# Fitting a nanobody to a CASTOR ACT domain-containing protein

The surface this nanobody covers on its target, a CASTOR ACT domain-containing protein, is largely helical and bordered by loops and strands. Many of its residues are small or nonpolar, with charged ones alongside.

Target sequence: MTLELLQPELSVCKVSDTAGIDLTQDLYFIGKTDEELSLVCRTEYVPPVTEAREDGWRAFRIAGTLDFSLVGVLAPLAGLLAERRISIFAVSTYNTDYILVRSAEVETAVAALGEGGYEVVRDG

Starting binder sequence: QLQLVESGGGLVQAGGSLRLSCTASGSSDAMGWFRQGPGKEREFVAVIDRSGGSTFYVDSVKGRFTISRDNAKNTLYLQMNSLKSEDTAVYYCAAFKFGFPLELYWGKGTRVTVSS

In silico complex, binder last:
Amino acid sequence: MTLELLQPELSVCKVSDTAGIDLTQDLYFIGKTDEELSLVCRTEYVPPVTEAREDGWRAFRIAGTLDFSLVGVLAPLAGLLAERRISIFAVSTYNTDYILVRSAEVETAVAALGEGGYEVVRDG
Amino acid sequence: QLQLVESGGGLVQAGGSLRLSCTASGSSDAMGWFRQGPGKEREFVAVIDRSGGSTFYVDSVKGRFTISRDNAKNTLYLQMNSLKSEDTAVYYCAAFKFGFPLELYWGKGTRVTVSS
């Protein structure tokens, strides 16, 4: 299985509404629950006002379109990274999964993934 | 916090069988088994979703191991058949709660030793 390390640095944010979010950007995730409105986006596109923000995240994307269950893909990856004490956020879309790690842990994550038999493709 | 307790480990001869159990203190979105062999990193073995309808196995155990669950008892099982010496490991129960962030809970492990 091949993962792609995406170039942009991302931020994980809590916001009060969607009014300040630029919906024309090419990569973001919005999660609304009864307790919060969450935004993950490129750090350069974070709205001027947030309730909370955490910069310094990078994303791996699983290459291709997944046609098997989330648990069969996500559980092995989460376990592998947890062994190295790497905290993750996971976001599933219709086509695939995104695994976010801290920017400082990217090289450790790439090494762990390689030892686990995953191939990582990077920009440049 | 979700608590996981494994049982059923032991010493078994190659070619034999064991059944591991894991009792959970509450519900989760998925449960699974990982194992850690001597001097090795913890590796994925099998996972099953909440409903029991979706399962996935690492290739080395396909056809030999079966994961299942009994939701009425909050219990996860791993039936291990045709055991090999390379299956020797501490087996850990894991539970997953999907969200921001993903939460992963571990049991304390149960030891399986496969002798030749």
């Amino acid at each position: 299985m091949t993962l792609e390390l995406l170039q942009p640095e991302l931020s994980v944010c809590k916001v009060s509404d969607t009014a300040g979010i630029d919906l024309t950007q090419d990569l973001y995730f919005i999660g609304k629950t009864d307790e919060e409105l969450s935004l993950v986006c490129r750090t350069e596109y974070v709205p001027p006002v947030t309730e909370a923000r955490e910069d310094g995240w990078r994303a791996f994307r699983i290459a291709g379109t997944l046609d098997f269950s989330l648990v069969g893909v996500l559980a092995p990856l989460a376990g592998l990274l947890a062994e190295r004490r790497i905290s993750i956020f996971a976001v599933s879309t219709y086509n695939t999964d995104y695994i976010l790690v801290r920017s400082a842990e990217v090289e450790t994550a790439v090494a762990a993934l390689g030892e686990g038999g995953y191939e990582v493709v990077r920009d440049g | 916090q979700l608590q996981l307790v494994e049982s059923g480990g032991g010493l078994v001869q190659a070619g034999g069988s064991l059944r591991l159990s894991c009792t959970a203190s509450g519900s989760s979105d998925a449960m699974g088994w990982f194992r850690q062999g001597p001097g090795k990193e913890r590796e994925f073995v099998a996972v099953i979703d909440r409903s029991g309808g979706s399962t996935f196995y690492v290739d080395s155990v396909k056809g030999r191991f079966t994961i299942s669950r009994d939701n009425a008892k909050n219990t996860l099982y791993l039936q291990m058949n045709s055991l090999k010496s390379e299956d020797t490991a501490v087996y850990y129960c894991a539970a997953f709660k999907f969200g921001f962030p993903l939460e992963l809970y571990w049991g304390k492990g149960t030891r399986v030793t496969v002798s030749s």

All structures and effects on binding here are computed predictions, not measurements. Residues are numbered sequentially along each chain, not by an antibody scheme. Each variant makes one edit to the parent, the best binder so far, and only an improvement is carried forward.

## 1. Position 30

Problem: Would A to V at position 30 tighten or loosen the grip on the target?

Solution: Loosen it, by prediction. The parent's A30 rests against target V71, while the variant has no reliably modelled pose. The larger valine may crowd this spot.

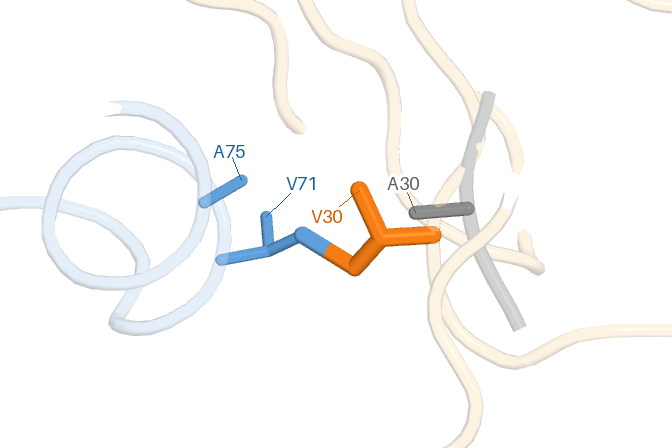
A to V at position 30, with the old side chain gray, the new one orange, and target V71 and A75 blue. In every panel, a dashed line is a polar contact in that particular model; some don't hold up in repeat predictions, and the text doesn't count them.

## 2. Position 100

Problem: Does F to W at position 100 make the binder less effective?

Solution: No; it is predicted to be about equally effective. F100 touches target V91, and the larger tryptophan also reaches target V40 and F89. The extra nonpolar contact brings no evident benefit.

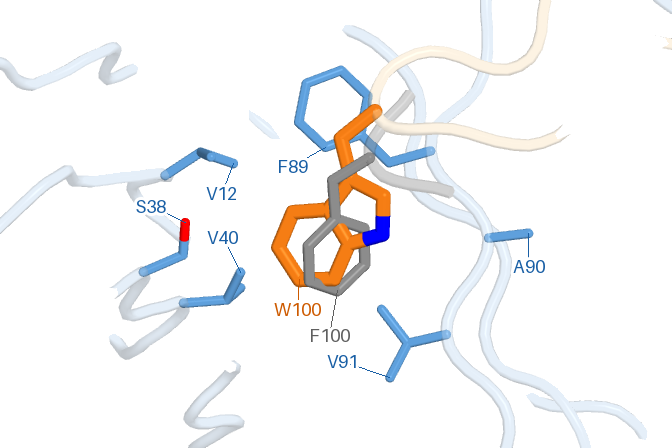
F to W at position 100, near target V40, F89 and V91.

## 3. Position 47

Problem: Might the variant with V to P at position 47 bind more poorly?

Solution: Yes, far poorer binding is expected. V47 sits against target V71 and A75, but the variant cannot be placed with confidence. Proline lacks a backbone NH and may distort the binder strand here.

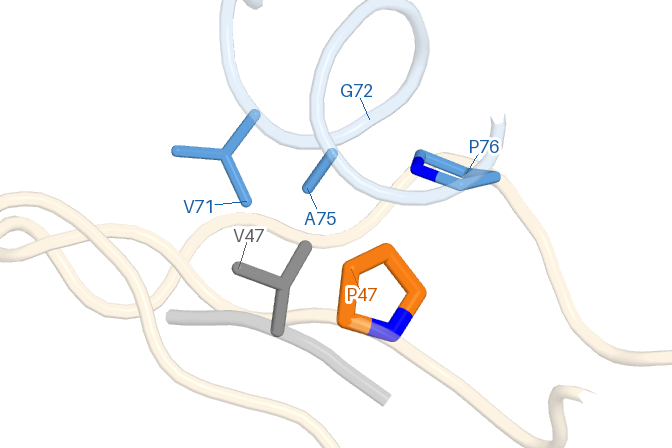
V to P at position 47, near target V71 and A75.

## 4. Position 96

Problem: Would F to W at position 96 tighten or loosen the grip?

Solution: Loosen it greatly, in the prediction. F96 lies against target A75, and with tryptophan no dependable pose emerges. The bigger ring may not fit so close to the helix.

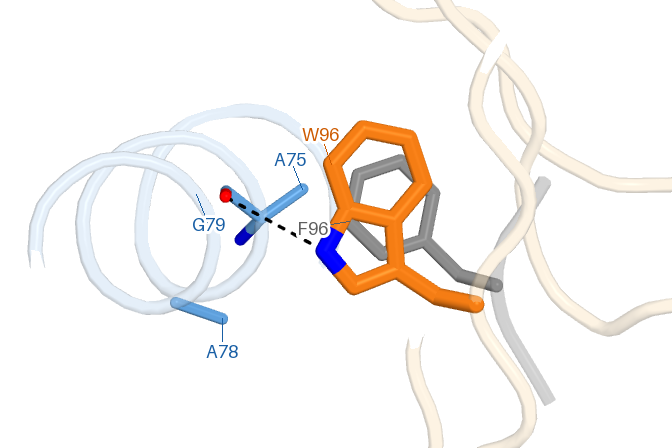
F to W at position 96, near target A75, A78 and G79.

## 5. Position 102

Problem: Does L to I at position 102 make the binder less effective?

Solution: No, it is predicted to be more effective, and this variant becomes the parent. Leucine touches target A78 and A90; isoleucine meets target L74 and I88 and forms a backbone-to-backbone hydrogen bond with I88. Branching near the backbone favors an extended chain, which may encourage that pairing.

Nearby, binder F96 gains target A78, binder F100 moves from target V91 to V12 and W57, and binder P101 loses target F89. The benefit may come from the whole loop settling differently.

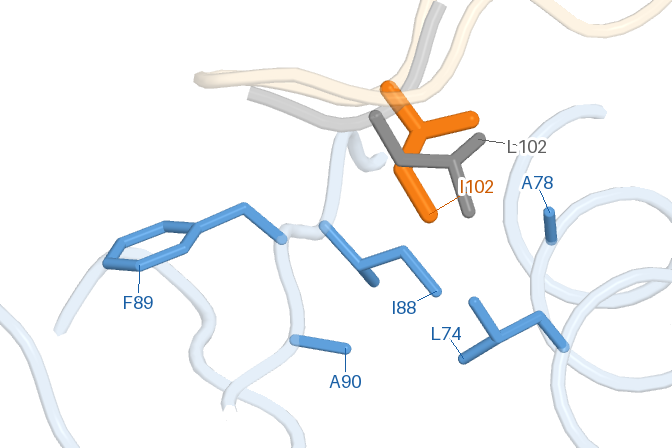
L to I at position 102, near target L74, A78, I88 and A90.

## 6. Position 102

Problem: Might the variant with I to F at position 102 bind more poorly?

Solution: Yes, poorer binding is expected. Phenylalanine still touches target I88, but trades target L74 for A78 and loses the backbone hydrogen bond. Its ring may hold the two backbones apart.

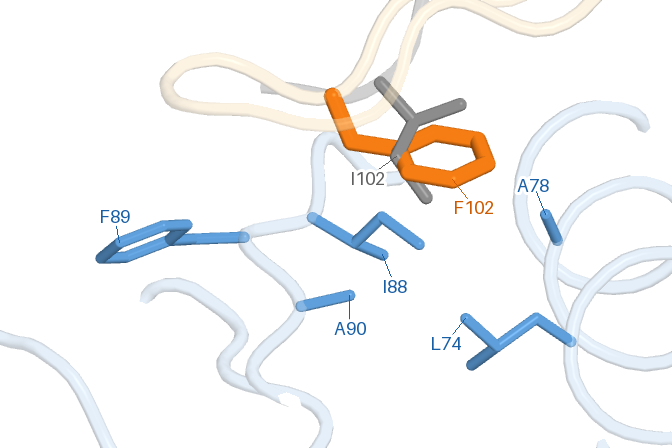
I to F at position 102, near target L74, A78 and I88.

## 7. Position 96

Problem: Would F to L at position 96 tighten or loosen the grip?

Solution: The predicted grip is much looser. The parent's ring spans target A75 and A78, whereas the leucine variant yields no trustworthy placement. A flat ring may cover these alanines as a branched chain cannot.

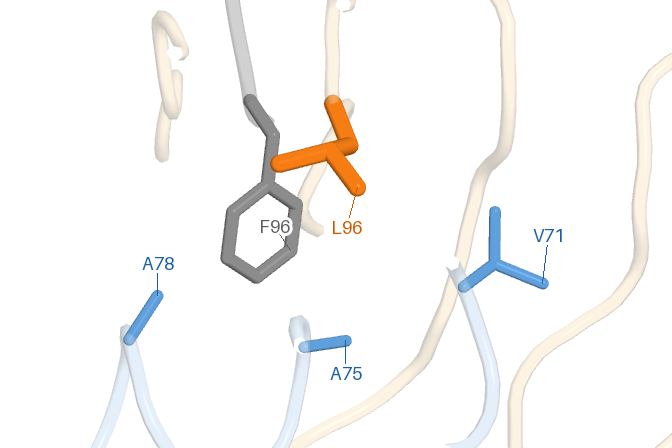
F to L at position 96, near target V71, A75 and A78.

## 8. Position 101

Problem: Does P to T at position 101 make the binder less effective?

Solution: Yes, far less effective, as computed. P101 touches target S87 in the parent, and how the variant would sit is uncertain. Proline's rigidity may help shape the binding loop.

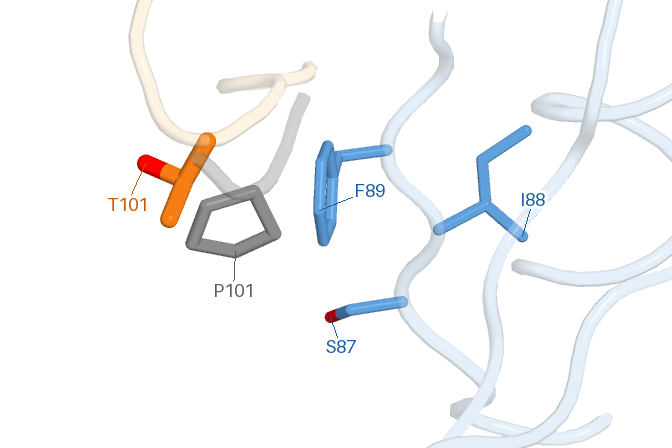
P to T at position 101, with the variant laid onto the parent's pose near target S87, I88 and F89.

## 9. Position 56

Problem: Might the variant with F to T at position 56 bind more poorly?

Solution: No; predicted binding is similar, so the parent stays. Both side chains touch target G72, suggesting that this contact needs no aromatic ring.

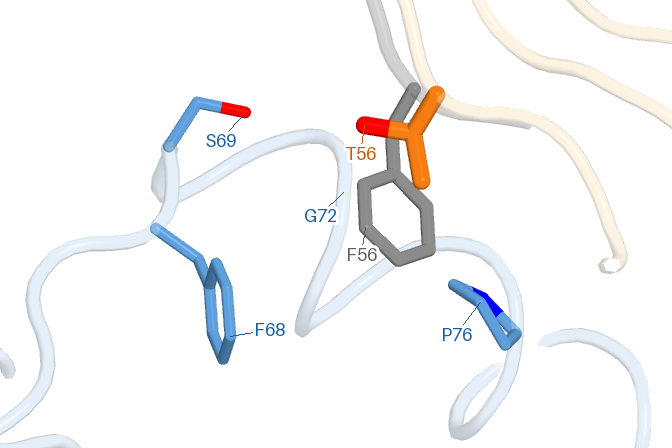
F to T at position 56, near target F68, S69, G72 and P76.

## 10. Position 104

Problem: Would L to V at position 104 tighten or loosen the grip?

Solution: Tighten it, by prediction, and the edit is kept. Leucine only grazes target A78, G79 and A82, whereas valine settles against A78 and A82. Binder W106 also regains its starting contact with target G79. The shorter side chain may let the binder lie closer to these small helix residues.

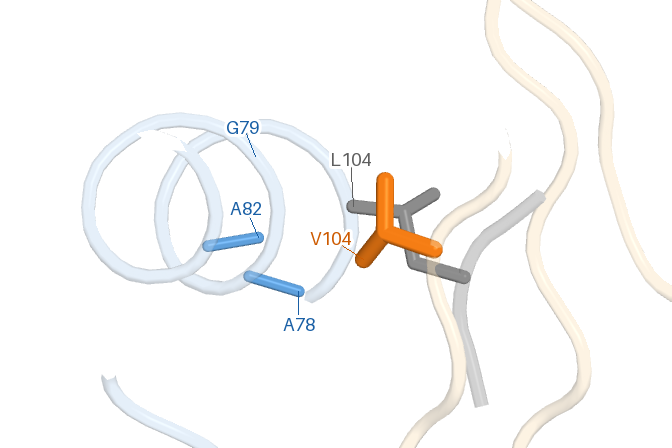
L to V at position 104, near target A78, G79 and A82.

## 11. Position 48

Problem: Does I to V at position 48 make the binder less effective?

Solution: No; modelled binding is about the same, and I48 stays. Either residue merely brushes target V71, so removing a carbon probably changes little at the interface.

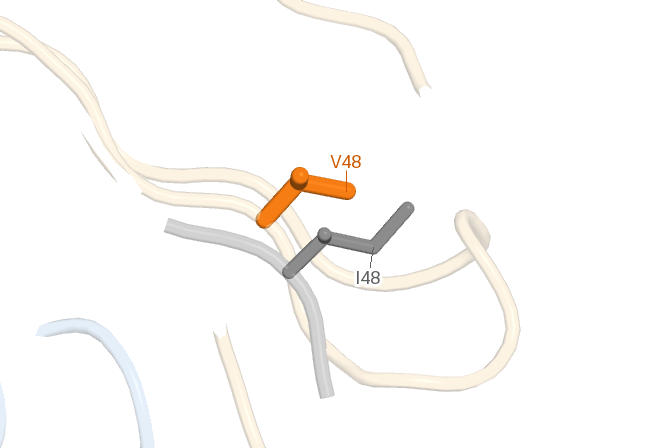
I to V at position 48, with no target residue close enough to be drawn.

## 12. Position 98

Problem: Might the variant with F to S at position 98 bind more poorly?

Solution: Yes, much poorer binding is expected. F98 presses against target L74, while small, polar serine scarcely reaches target L70. Binder R42 also loses its salt bridge to target E83, and binder V47 loses target A75. Removing a hydrophobic anchor may unsettle the wider interface.

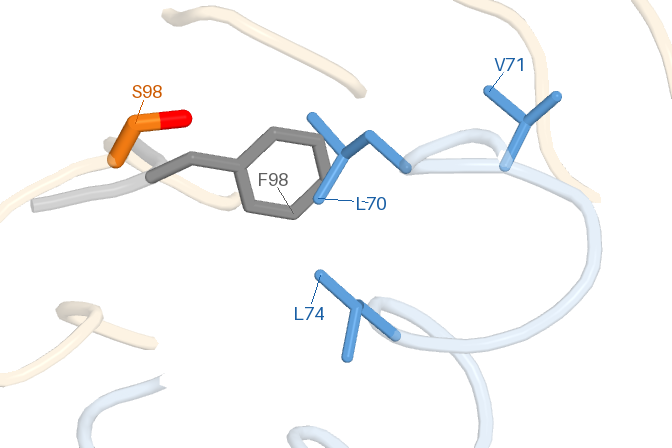
F to S at position 98, near target L70, V71 and L74.

## 13. Position 54

Problem: Would S to D at position 54 tighten or loosen the grip?

Solution: Neither, the prediction suggests, so serine stays. Binder S54 forms a hydrogen bond with target S69; aspartate leans on target V71 instead. Either the exchange is even or neither contact matters much.

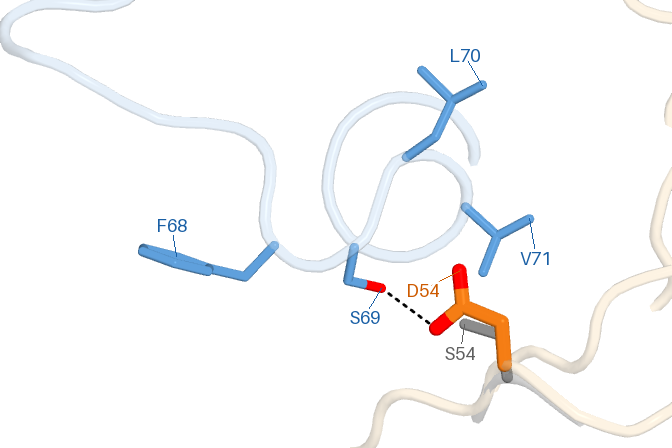
S to D at position 54, near target S69 and V71.

## 14. Position 47

Problem: Does V to L at position 47 make the binder less effective?

Solution: Yes, predicted binding is far weaker. Leucine keeps valine's contacts with target V71 and A75, but binder D49 loses V71 and binder F98 loses target L74, while binder F96 gains target G79. The longer side chain may push the helix out of its fit.

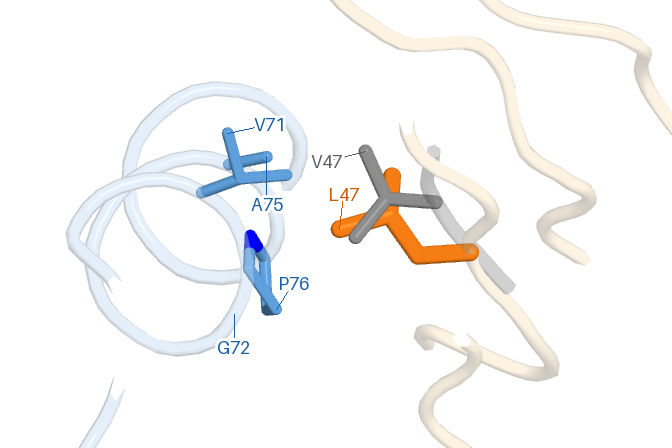
V to L at position 47, near target V71, G72, A75 and P76.

## 15. Position 56

Problem: With V104 now in the parent, might F to T at position 56 give poorer binding?

Solution: No; similar binding is again expected, and F56 stays. Threonine preserves the contact with target G72, and binder A30 picks up target V71 without a clear gain.

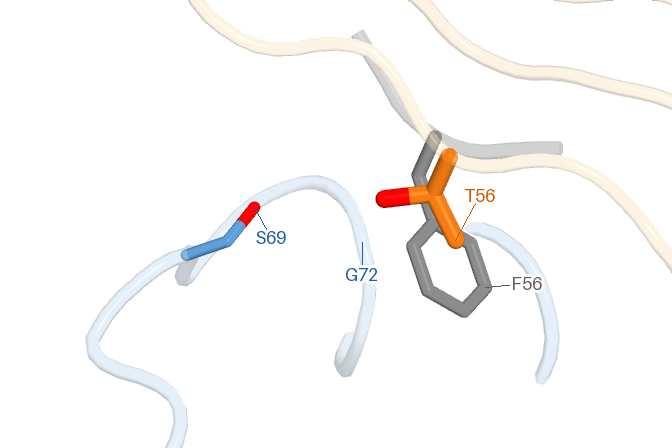
F to T at position 56, near target S69 and G72.

## 16. Position 96

Problem: Would F to V at position 96 tighten or loosen the grip?

Solution: Loosen it sharply, as modelled. Phenylalanine covers target A75 and A78, but valine hardly reaches A75, and a new contact between binder V104 and target G79 does not compensate. Since tryptophan and leucine also fare badly, both size and shape appear to matter.

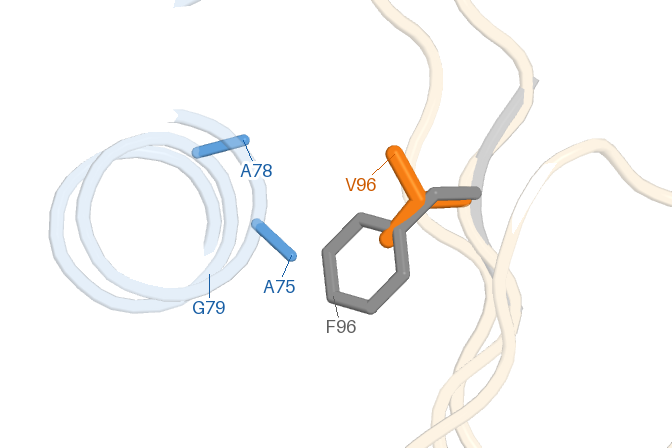
F to V at position 96, near target A75, A78 and G79.

## 17. Position 101

Problem: Does P to S at position 101 make the binder less effective?

Solution: Yes, it is predicted to be less effective. Proline's contact with target S87 gives way to faint ones with target I88 and F89. Binder F98 and F100 lose target L74 and W57, respectively, although binder A30 and F56 gain target V71 and S69. A more flexible loop may position its side chains less well.

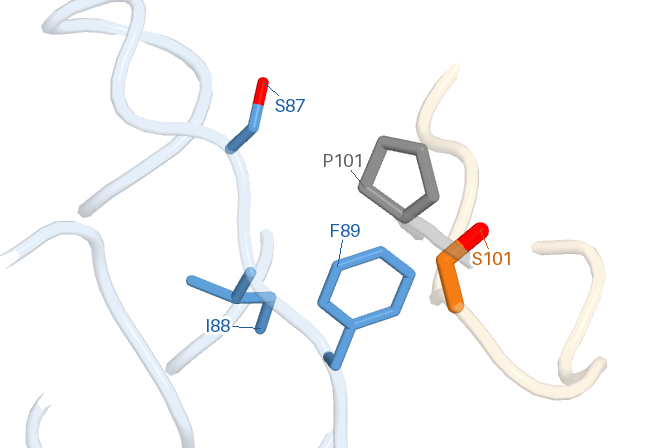
P to S at position 101, near target S87, I88 and F89.

## 18. Position 100

Problem: Might the variant with F to R at position 100 bind more poorly?

Solution: No; it is expected to bind better, and it becomes the parent. Arginine keeps phenylalanine's contacts with target V12 and F89, gives up target W57, and adds a salt bridge to target E54. Its hydrocarbon stem seems to stand in for the ring, while its tip supplies a charge that phenylalanine and tryptophan lack.

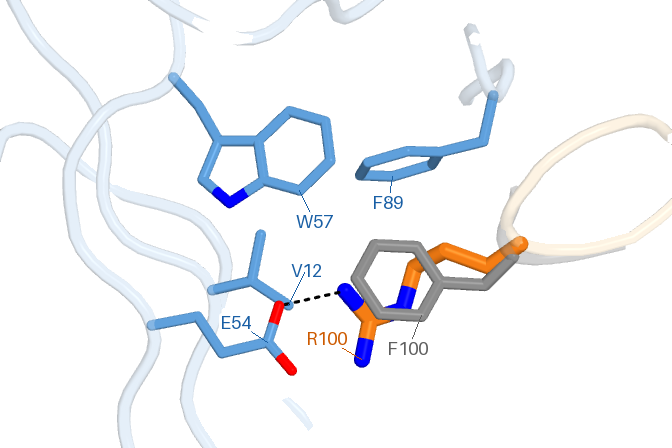
F to R at position 100, near target V12, E54, W57 and F89.

## 19. Position 101

Problem: Would P to L at position 101 tighten or loosen the grip?

Solution: Loosen it, by prediction. Leucine retains the contact with target S87 and adds target F89, but binder F98 loses target V71. As with threonine and serine, the cost may lie in losing proline's backbone constraint.

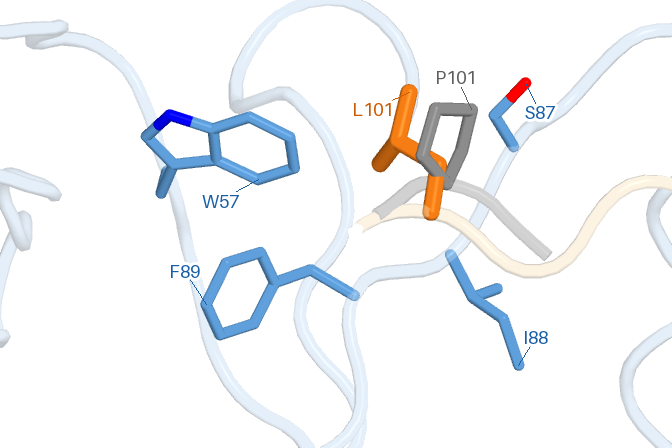
P to L at position 101, near target W57, S87, I88 and F89.

## What this target wants from a binder

The best design carries L to I at position 102, L to V at position 104 and F to R at position 100. It is predicted to bind far better than the start, with a confidently modelled interface.

Final binder sequence: QLQLVESGGGLVQAGGSLRLSCTASGSSDAMGWFRQGPGKEREFVAVIDRSGGSTFYVDSVKGRFTISRDNAKNTLYLQMNSLKSEDTAVYYCAAFKFGRPIEVYWGKGTRVTVSS

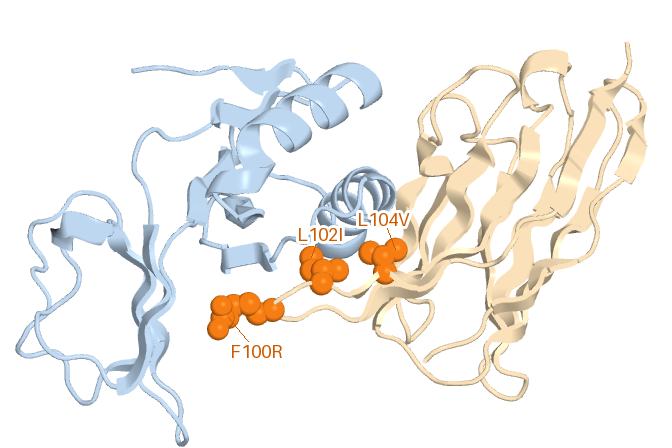
The whole final complex, with the target pale blue, the binder pale orange and the side chains that differ from the start as orange spheres.

Along the target helix from V71 to A82, the predictions favor closely fitted nonpolar side chains: compact valines at binder positions 47 and 104, and phenylalanines at 96 and 98. Binder F34, F44 and W106 also cover the helix, and binder R42 pairs with target E83, though no variant edits them.

Beside the helix, the predictions favor proline at binder position 101, isoleucine at 102 with its backbone bonded to target I88, and arginine at 100 reaching target E54. Binder positions 48, 54 and 56 tolerate the edits tried.

The predictions argue against valine at binder position 30, proline or leucine at 47, a larger or smaller side chain at 96, a small polar one at 98, replacing proline at 101, and phenylalanine at 102. Overall, they favor matching shape and a well-placed charge over added bulk.